The surface this binder covers on Corynebacterium UTP--glucose-1-phosphate uridylyltransferase consists of a beta strand near the N-terminus, the loops that follow it, and hydrophobic patches on nearby helices. The binder is a 75-residue minibinder. Every structure and outcome here is computed, not measured.

Target sequence: MLDDDEDYFAVMLPDDVIEPTAAMSEMIRVRQEHGGSVLLAVEVDRAHVSNYGVFDIENTDEDSVKKVVGMVEKPAVEDAPSNLVATGRYLLDRAIFDALRRIEPGKGVEIQLTDAIDLLISEGHPVHVVVHDGIRHDLGNPAGFIPASVEFGLRHPKYGPALFRDFEEILEKYRPHYEEM

Starting binder: GLEEEFDKMYKKLKKEYDKYVKDFLEEYKDDIENQEESVYPKIDEFAAFAQLMQHTMKLLNPNYEPEPLIIEFKN

Modelled complex:
Amino acid sequence: MLDDDEDYFAVMLPDDVIEPTAAMSEMIRVRQEHGGSVLLAVEVDRAHVSNYGVFDIENTDEDSVKKVVGMVEKPAVEDAPSNLVATGRYLLDRAIFDALRRIEPGKGVEIQLTDAIDLLISEGHPVHVVVHDGIRHDLGNPAGFIPASVEFGLRHPKYGPALFRDFEEILEKYRPHYEEM
Amino acid sequence: GLEEEFDKMYKKLKKEYDKYVKDFLEEYKDDIENQEESVYPKIDEFAAFAQLMQHTMKLLNPNYEPEPLIIEFKN
Repeated sequence: MLDDDEDYFAVMLPDDVIEPTAAMSEMIRVRQEHGGSVLLAVEVDRAHVSNYGVFDIENTDEDSVKKVVGMVEKPAVEDAPSNLVATGRYLLDRAIFDALRRIEPGKGVEIQLTDAIDLLISEGHPVHVVVHDGIRHDLGNPAGFIPASVEFGLRHPKYGPALFRDFEEILEKYRPHYEEM
Repeated sequence: GLEEEFDKMYKKLKKEYDKYVKDFLEEYKDDIENQEESVYPKIDEFAAFAQLMQHTMKLLNPNYEPEPLIIEFKN
């Protein structure tokens, strides 16, 4: 465990919405236990790993927690070290700022974070992932964005009840259309 | 025309988004500083709603560049 005076922060990139919403609690627990930085990982089909930052990992005593020994941005499928990919959720130790200053400028935020985290690992800083087994919504795809909006709209304490009734009516209107297919 | 209507929607949503982020951080400032475990699910929910708003703003205004959401913890 590092010094309690160490600052750290959560970064949540705009690309993905994650369910269930218990990820922050698990990431904080893992930082408290192992120190350093903690990321959120999901497992994807091997065919798709080239779209993501991919973790190189070692097992821990917890199946849902892996030690990160390296990270590769958008590797070729045959070169990918695992099927565990970054999901845009980061719990970063302040050491990341020094690493960010030392990597090459002009890259996108995700590439800069991948490179900075990889640098920290090479210097012996602890980095772990929590493997998320829930639903990930790809907001860049309408088939992902619309269901995510419905899910989180229905969970809203003020708007949820009326939205539920509205969605019921919409689905009943379209039920005959899709059942005839 | 349609671009003018999208711009009006964007500007309204941008104001709502800025208020949503500001209100969350003000309301839960002490809980975050004290690292109250009850705040962590609220951070996840906040991020999900904020990110959906950011994505919608990008659809309404392609020049909008969403910023990462950042929450600082300090011991």

At the start, the binder's second helix runs past target Met24, Phe145 and Phe152, while its C-terminal strand pairs with the target strand from Tyr8 to Met12. All mutations are in the binder, and each mutant is built on the running best and compared with it.

According to the prediction, Asp44Leu + Gln51Gly + Leu69Pro + Phe73Trp binds far worse than the starting design. No reliable complex emerges, so blame is hard to assign. Leucine cannot reproduce Asp44's hydrogen bonds to the backbone of target Ala23 and Met24, glycine removes Gln51's bonding side chain, and proline lacks the backbone NH used in strand pairing.

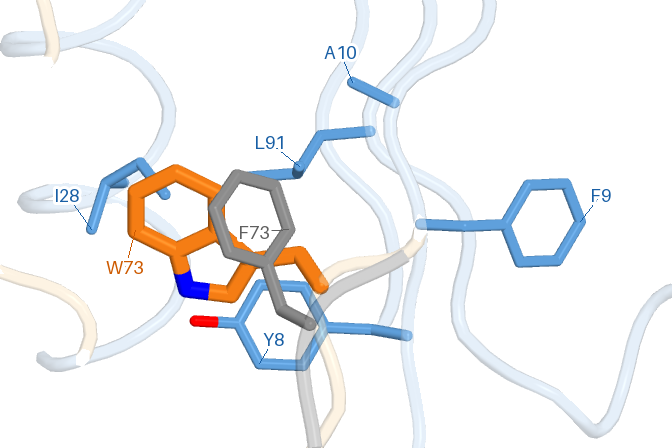
Phe73Trp laid onto the earlier design's pose near target Tyr8, Phe9 and Leu91, with the old side chain gray, the new one orange and target residues blue. The close-ups each come from a single predicted structure, whose polar contacts are dashed; some don't hold up in repeat predictions, and the text doesn't count them.

The Gln54Met mutant's predicted grip is no tighter or looser than before. On the second helix, glutamine only grazes target Pro14, whereas methionine settles against it. That extra contact apparently adds little, and Gln54 stays.

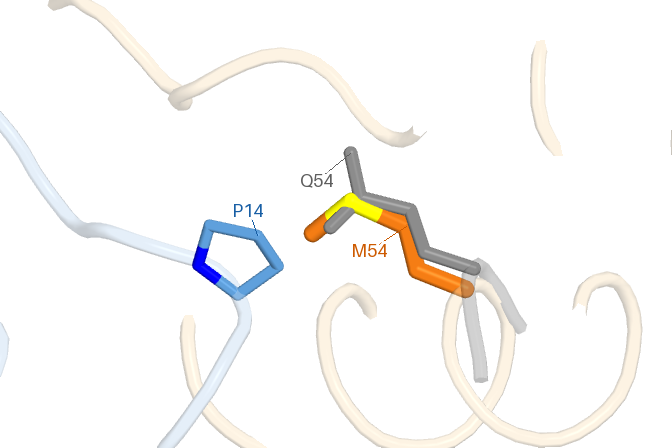
Gln54Met beside target Pro14.

For the binder carrying Ala48Thr, the modelled association is favored over the running best. Alanine, in the second helix, touches target Phe152, and threonine keeps that contact while reaching target Thr21, probably filling spare room. Binder His55 also gains hydrogen bonds to target Asp15 and the Pro14 backbone, although binder Phe49 and Leu52 lose some packing. This becomes the running best.

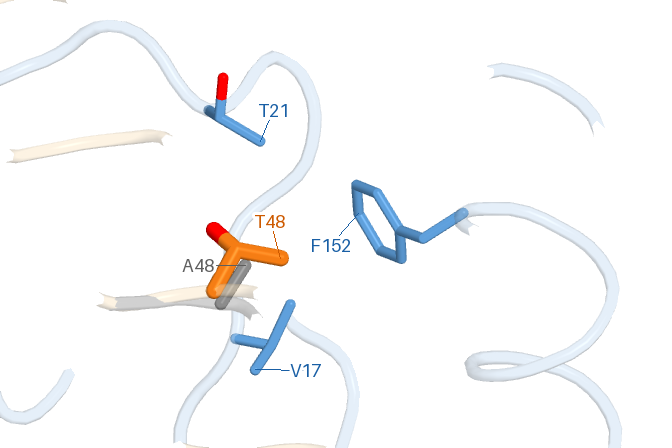
Ala48Thr among target Val17, Thr21 and Phe152.

For binding to the target, Asn75Gln is predicted to be neutral. The terminal asparagine brushes target Asp3, Glu6 and Tyr8, and the longer glutamine rests on Glu6. A chain end may be too mobile to profit from this, and the mutation is not kept.

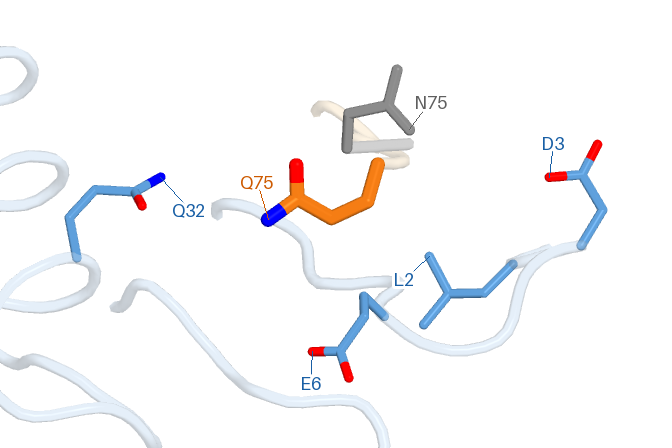
Asn75Gln near target Asp3 and Glu6.

Tyr40Arg + Phe49Asn + His55Glu + Phe73Met is expected to weaken binding severely. The mutant has no dependable pose to inspect. Plausibly, arginine suits Tyr40's largely hydrophobic site on target Met24, Ser25 and Ile28 poorly, and Glu55 is repelled by target Asp15, but neither effect is isolated.

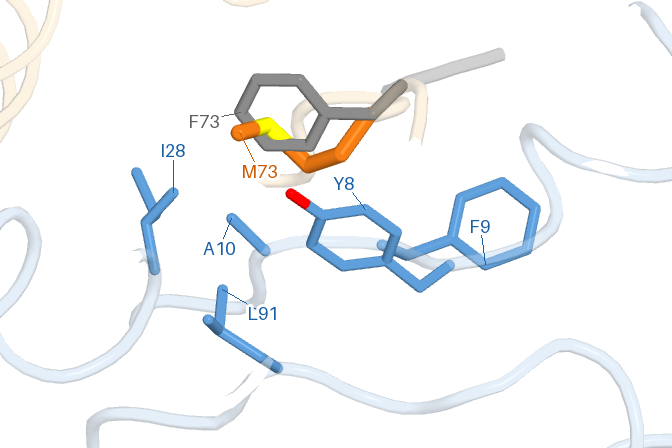
Phe73Met with target Tyr8, Phe9, Ile28 and Leu91.

Here's what Tyr40Thr + Asp44His + Glu67Ile + Pro68Ile does to this binder: it sharply lowers predicted affinity. Again the model cannot place the binder with confidence. The mutations remove the Tyr40 ring, the Asp44 carboxylate that bonds to the target backbone, and the loop proline lying on target Leu13 and Pro14. Any of these could matter.

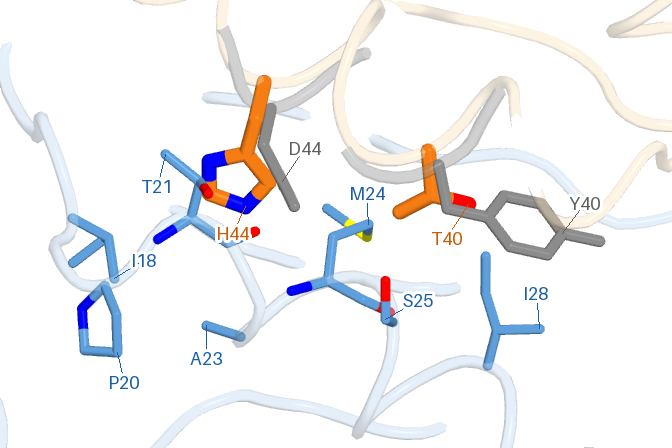
Asp44His and Tyr40Thr near target Thr21, Ala23, Met24 and Ile28.

According to the prediction, His55Arg + Phe73Ile binds far worse than the running best. Arginine forms a salt bridge with target Asp15 but loses histidine's hydrogen bond to the target Leu139 backbone. Ile73 preserves the strand pairing and packing with target Tyr8, yet no longer reaches target Phe9, Ile28 or Leu91. Whichever mutation is responsible, the new salt bridge does not rescue the pair.

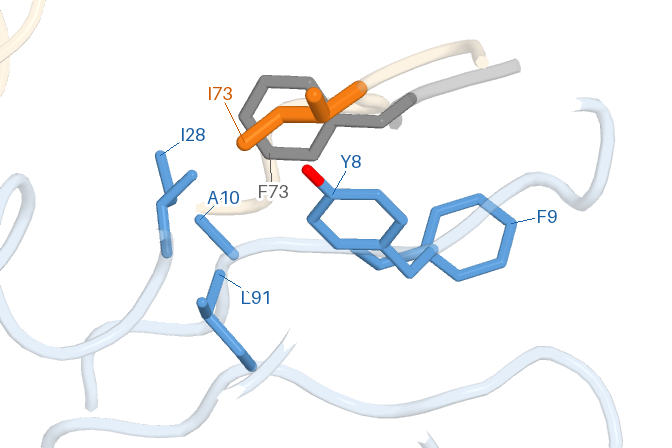
Phe73Ile beside target Tyr8, Phe9, Ile28 and Leu91.

The Tyr40Ala + His55Asn mutant's modelled grip is much looser than before. Alanine still touches target Met24 and Ser25 but falls short of Ile28. Asparagine stays against target Leu139 and Phe145, but makes none of histidine's hydrogen bonds to target Pro14, Asp15 and Leu139. Both side chains seem too small for their sites, though their costs cannot be separated.

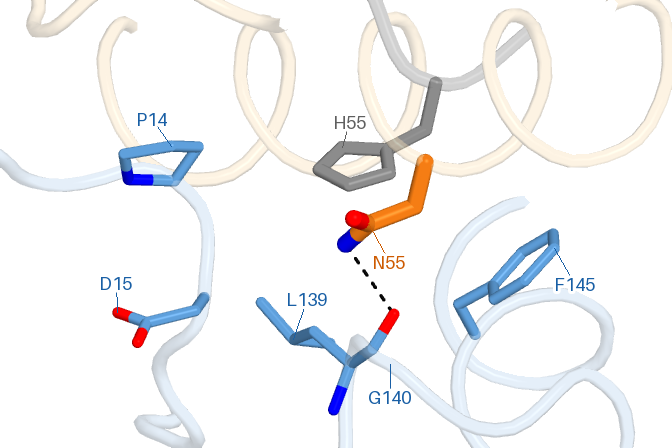
His55Asn among target Pro14, Asp15, Leu139 and Phe145.

For the binder carrying Phe46Trp + Glu67Gln, the predicted association is favored over the running best. Helix position 46 has no lasting target contact with either ring, and loop position 67 only skims target Pro14 before and after. Binder Thr48 picks up packing on target Val17, but the mutated residues' own contacts don't explain the gain. Both mutations are carried forward.

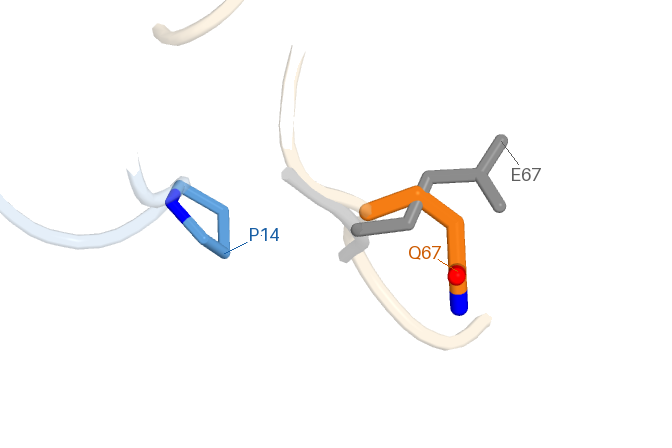
Glu67Gln next to target Pro14.

For binding to the target, Ala47Ile + Phe73Leu is computed to be neutral. In the second helix, isoleucine packs against target Met12 and Arg89, where alanine only grazed Met12. Leu73 holds on to target Tyr8 but loses target Leu91. A gain and a loss may cancel, or both may be minor. Neither mutation is kept.

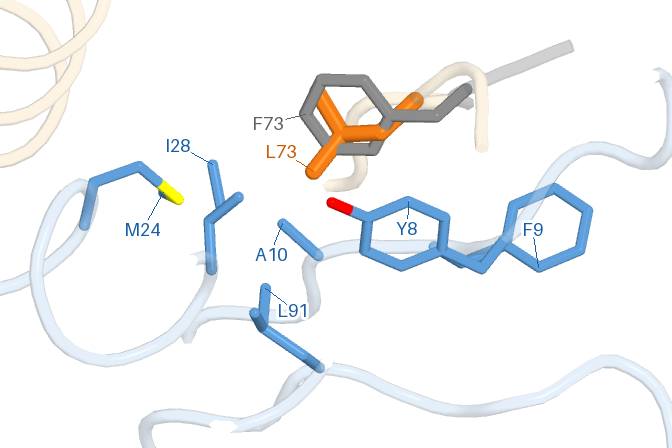
Phe73Leu near target Tyr8, Phe9 and Leu91.

Asp44Thr + Gln51Tyr + His55Tyr + Leu69Val is expected to weaken binding drastically. No trustworthy pose results. Asp44, Gln51 and His55 all hydrogen-bond to the target backbone, which demands precise geometry, and a shorter threonine or bulky tyrosines probably cannot match it. Valine also shortens the side chain lying on target Met12.

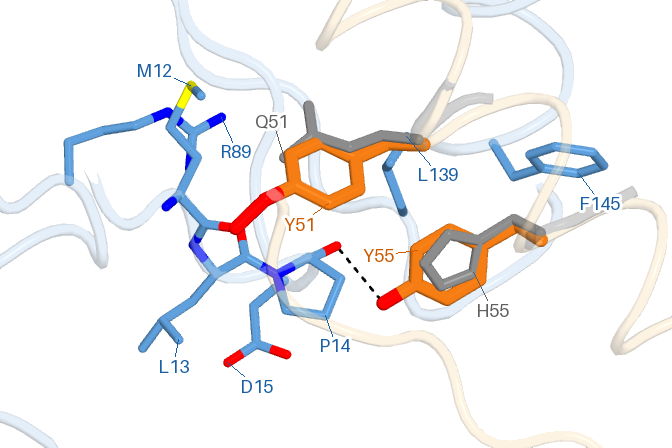
Gln51Tyr and His55Tyr around target Leu13, Pro14, Asp15, Arg89 and Leu139.

Here's what Ile71Val does to this binder: it keeps predicted affinity essentially unchanged. Both residues pair with target Ala10 through the backbone, and both are beta-branched and comfortable in a strand. The extra methyl group looks dispensable, and the running best stays as it is.

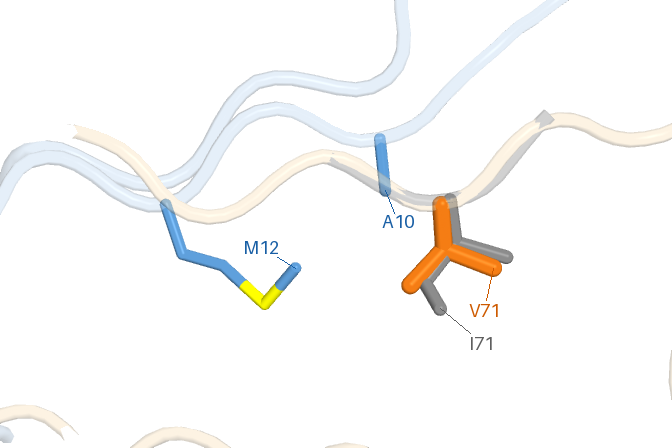
Ile71Val near target Ala10 and Met12.

According to the prediction, Gln51Arg binds far worse than the running best. Glutamine hydrogen-bonds to target Arg89 and the backbone of target Leu13 and Asp16, while packing on Pro14 and Val17. Of those bonds, arginine keeps only the one to Leu13, and binder His55 loses its bonds to target Pro14 and Asp15. Target Arg89 now engages binder Asp44 and Thr48 instead. This lone mutation suggests that the site needs a compact, neutral group that both donates and accepts hydrogen bonds.

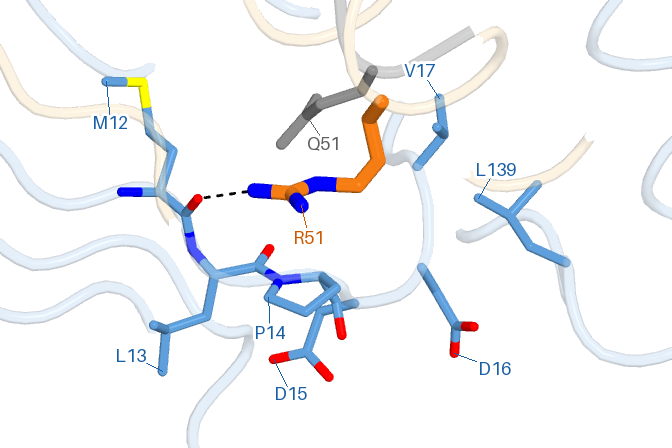
Gln51Arg among target Leu13, Pro14, Asp16 and Val17.

The Thr56Ala + Gln67Glu mutant's computed grip is no tighter or looser than before. Position 56 remains at the fringe of target Phe145, and position 67 at the fringe of target Pro14. Restoring glutamate at no evident cost hints that Trp46 mattered more in the earlier pair, although Thr56Ala clouds the comparison. Thr56 and Gln67 stay.

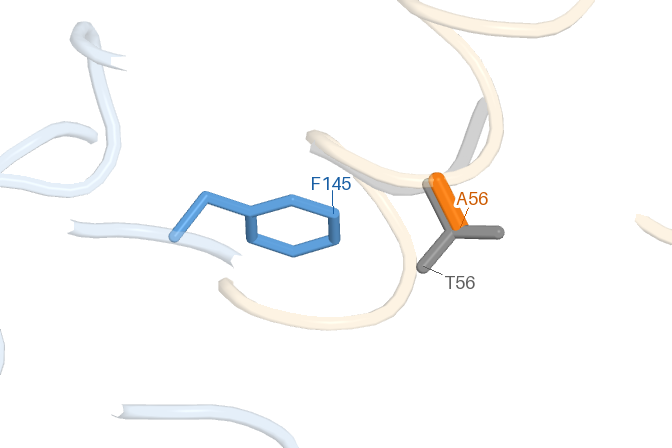
Thr56Ala beside target Phe145.

For the binder carrying Tyr40Phe + Phe73Tyr, the modelled association is on par with the running best. Phe40 covers target Met24, Ser25 and Ile28 just as tyrosine does, suggesting that the ring matters more than the hydroxyl. Tyr73 adds target Met24 and Ile28 to its contacts with Tyr8 and Leu91, without a net gain for the pair. Neither is adopted.

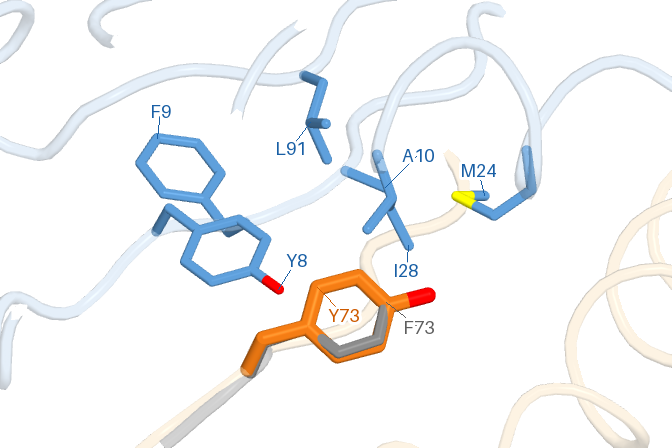
Phe73Tyr among target Tyr8, Met24, Ile28 and Leu91.

For binding to the target, Phe49Thr is predicted to be beneficial. The phenylalanine, on the second helix, only brushes target Phe152 and His156, and threonine makes no lasting target contact. No new interaction accounts for the gain, though shedding a large, poorly buried ring may help. Thr49 joins the running best.

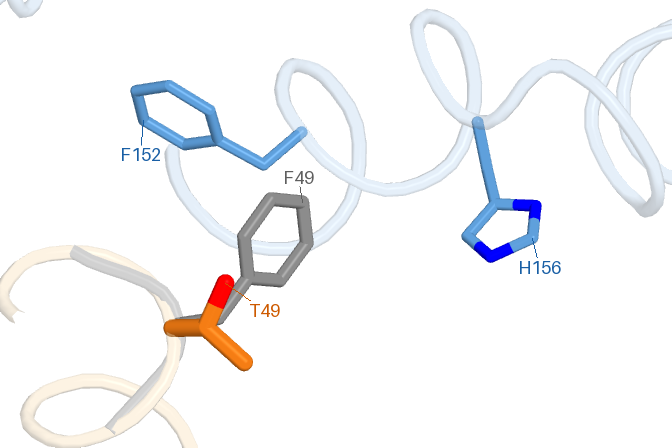
Phe49Thr near target Phe152 and His156.

Phe6Arg + Ile71Val + Glu72Arg + Phe73Met is expected to improve binding. Position 6, in the first helix, has no steady target contact either way, and Val71 keeps the pairing with target Ala10. Where Glu72 hardly met the target, Arg72 packs on target Asp7 and Phe9 and forms a salt bridge with Asp7, as binder Lys74 now does too. Met73 keeps target Tyr8 and Phe9, trading Leu91 for Ala10. Positive charge beside this acidic stretch is an appealing explanation, but is not tested alone. The whole set is carried forward.

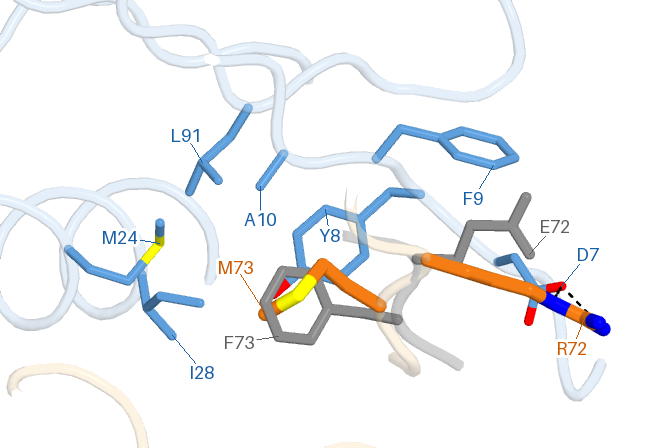
Phe73Met and Glu72Arg along target Asp7, Tyr8, Phe9 and Ala10.

Here's what Ile43Val does to this binder: it lowers predicted affinity. Both side chains pack on target Met24 from the second helix, so the direct contact explains little. Elsewhere, binder Lys74 loses its salt bridge to target Asp7, and binder Asn75 its hydrogen bond to target Arg31, while binder Gln35 regains target Tyr8. The smaller valine may subtly shift how the helix and strand sit together. Ile43 stays.

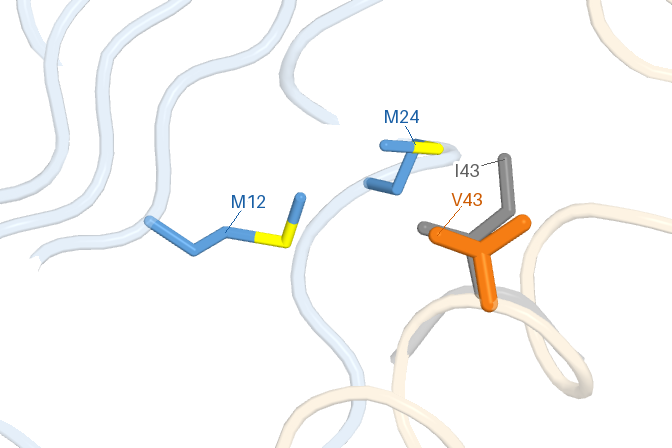
Ile43Val near target Met12 and Met24.

The best design overall is therefore the starting binder with Phe6Arg + Phe46Trp + Ala48Thr + Phe49Thr + Glu67Gln + Ile71Val + Glu72Arg + Phe73Met. It has a confidently modelled interface and is predicted to bind far better than the start.

Final binder: GLEEERDKMYKKLKKEYDKYVKDFLEEYKDDIENQEESVYPKIDEWATTAQLMQHTMKLLNPNYEPQPLIVRMKN

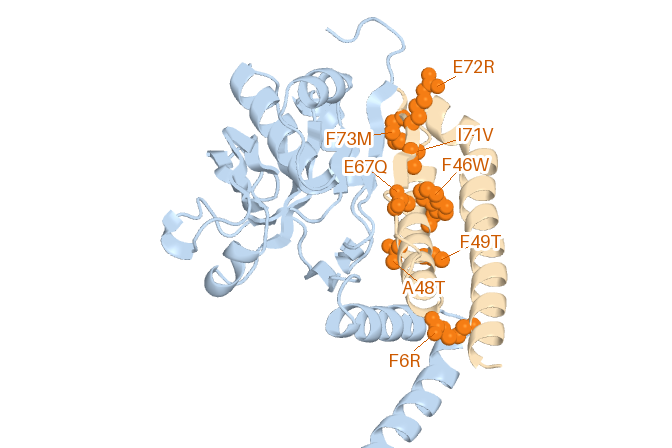
The final complex, with the target pale blue, the binder pale orange and side chains that differ from the start as orange spheres.

For this target, the predictions favor a helix that combines precise hydrogen bonds with hydrophobic packing. Binder Gln51 has the clearest support, bridging target Arg89 and the backbone of Leu13 and Asp16. Binder Asp44, bonded to the backbone of target Ala23 and Met24, and His55, between target Asp15 and Phe145, also look worth keeping, though they are only ever changed alongside other residues. Around them, the models favor an aromatic ring at 40 and isoleucine at 43 over target Met24, and threonine at 48 between target Thr21 and Phe152. Binder Leu52 and Leu59, never varied, cover target Phe145. Threonine beats phenylalanine at 49, and Trp46 may help indirectly.

The predictions also favor an intact strand, with binder positions 69, 71 and 73 paired to target Met12, Ala10 and Tyr8. Isoleucine or valine serves at 71, several large side chains appear tolerated at 73, and the best design places Arg72 and Lys74 beside target Asp7. The clearest things to avoid are arginine at 51 and valine at 43. On the weaker evidence of combined mutants, also avoid proline in the strand, small or charged residues at 40, and replacing Asp44 or His55.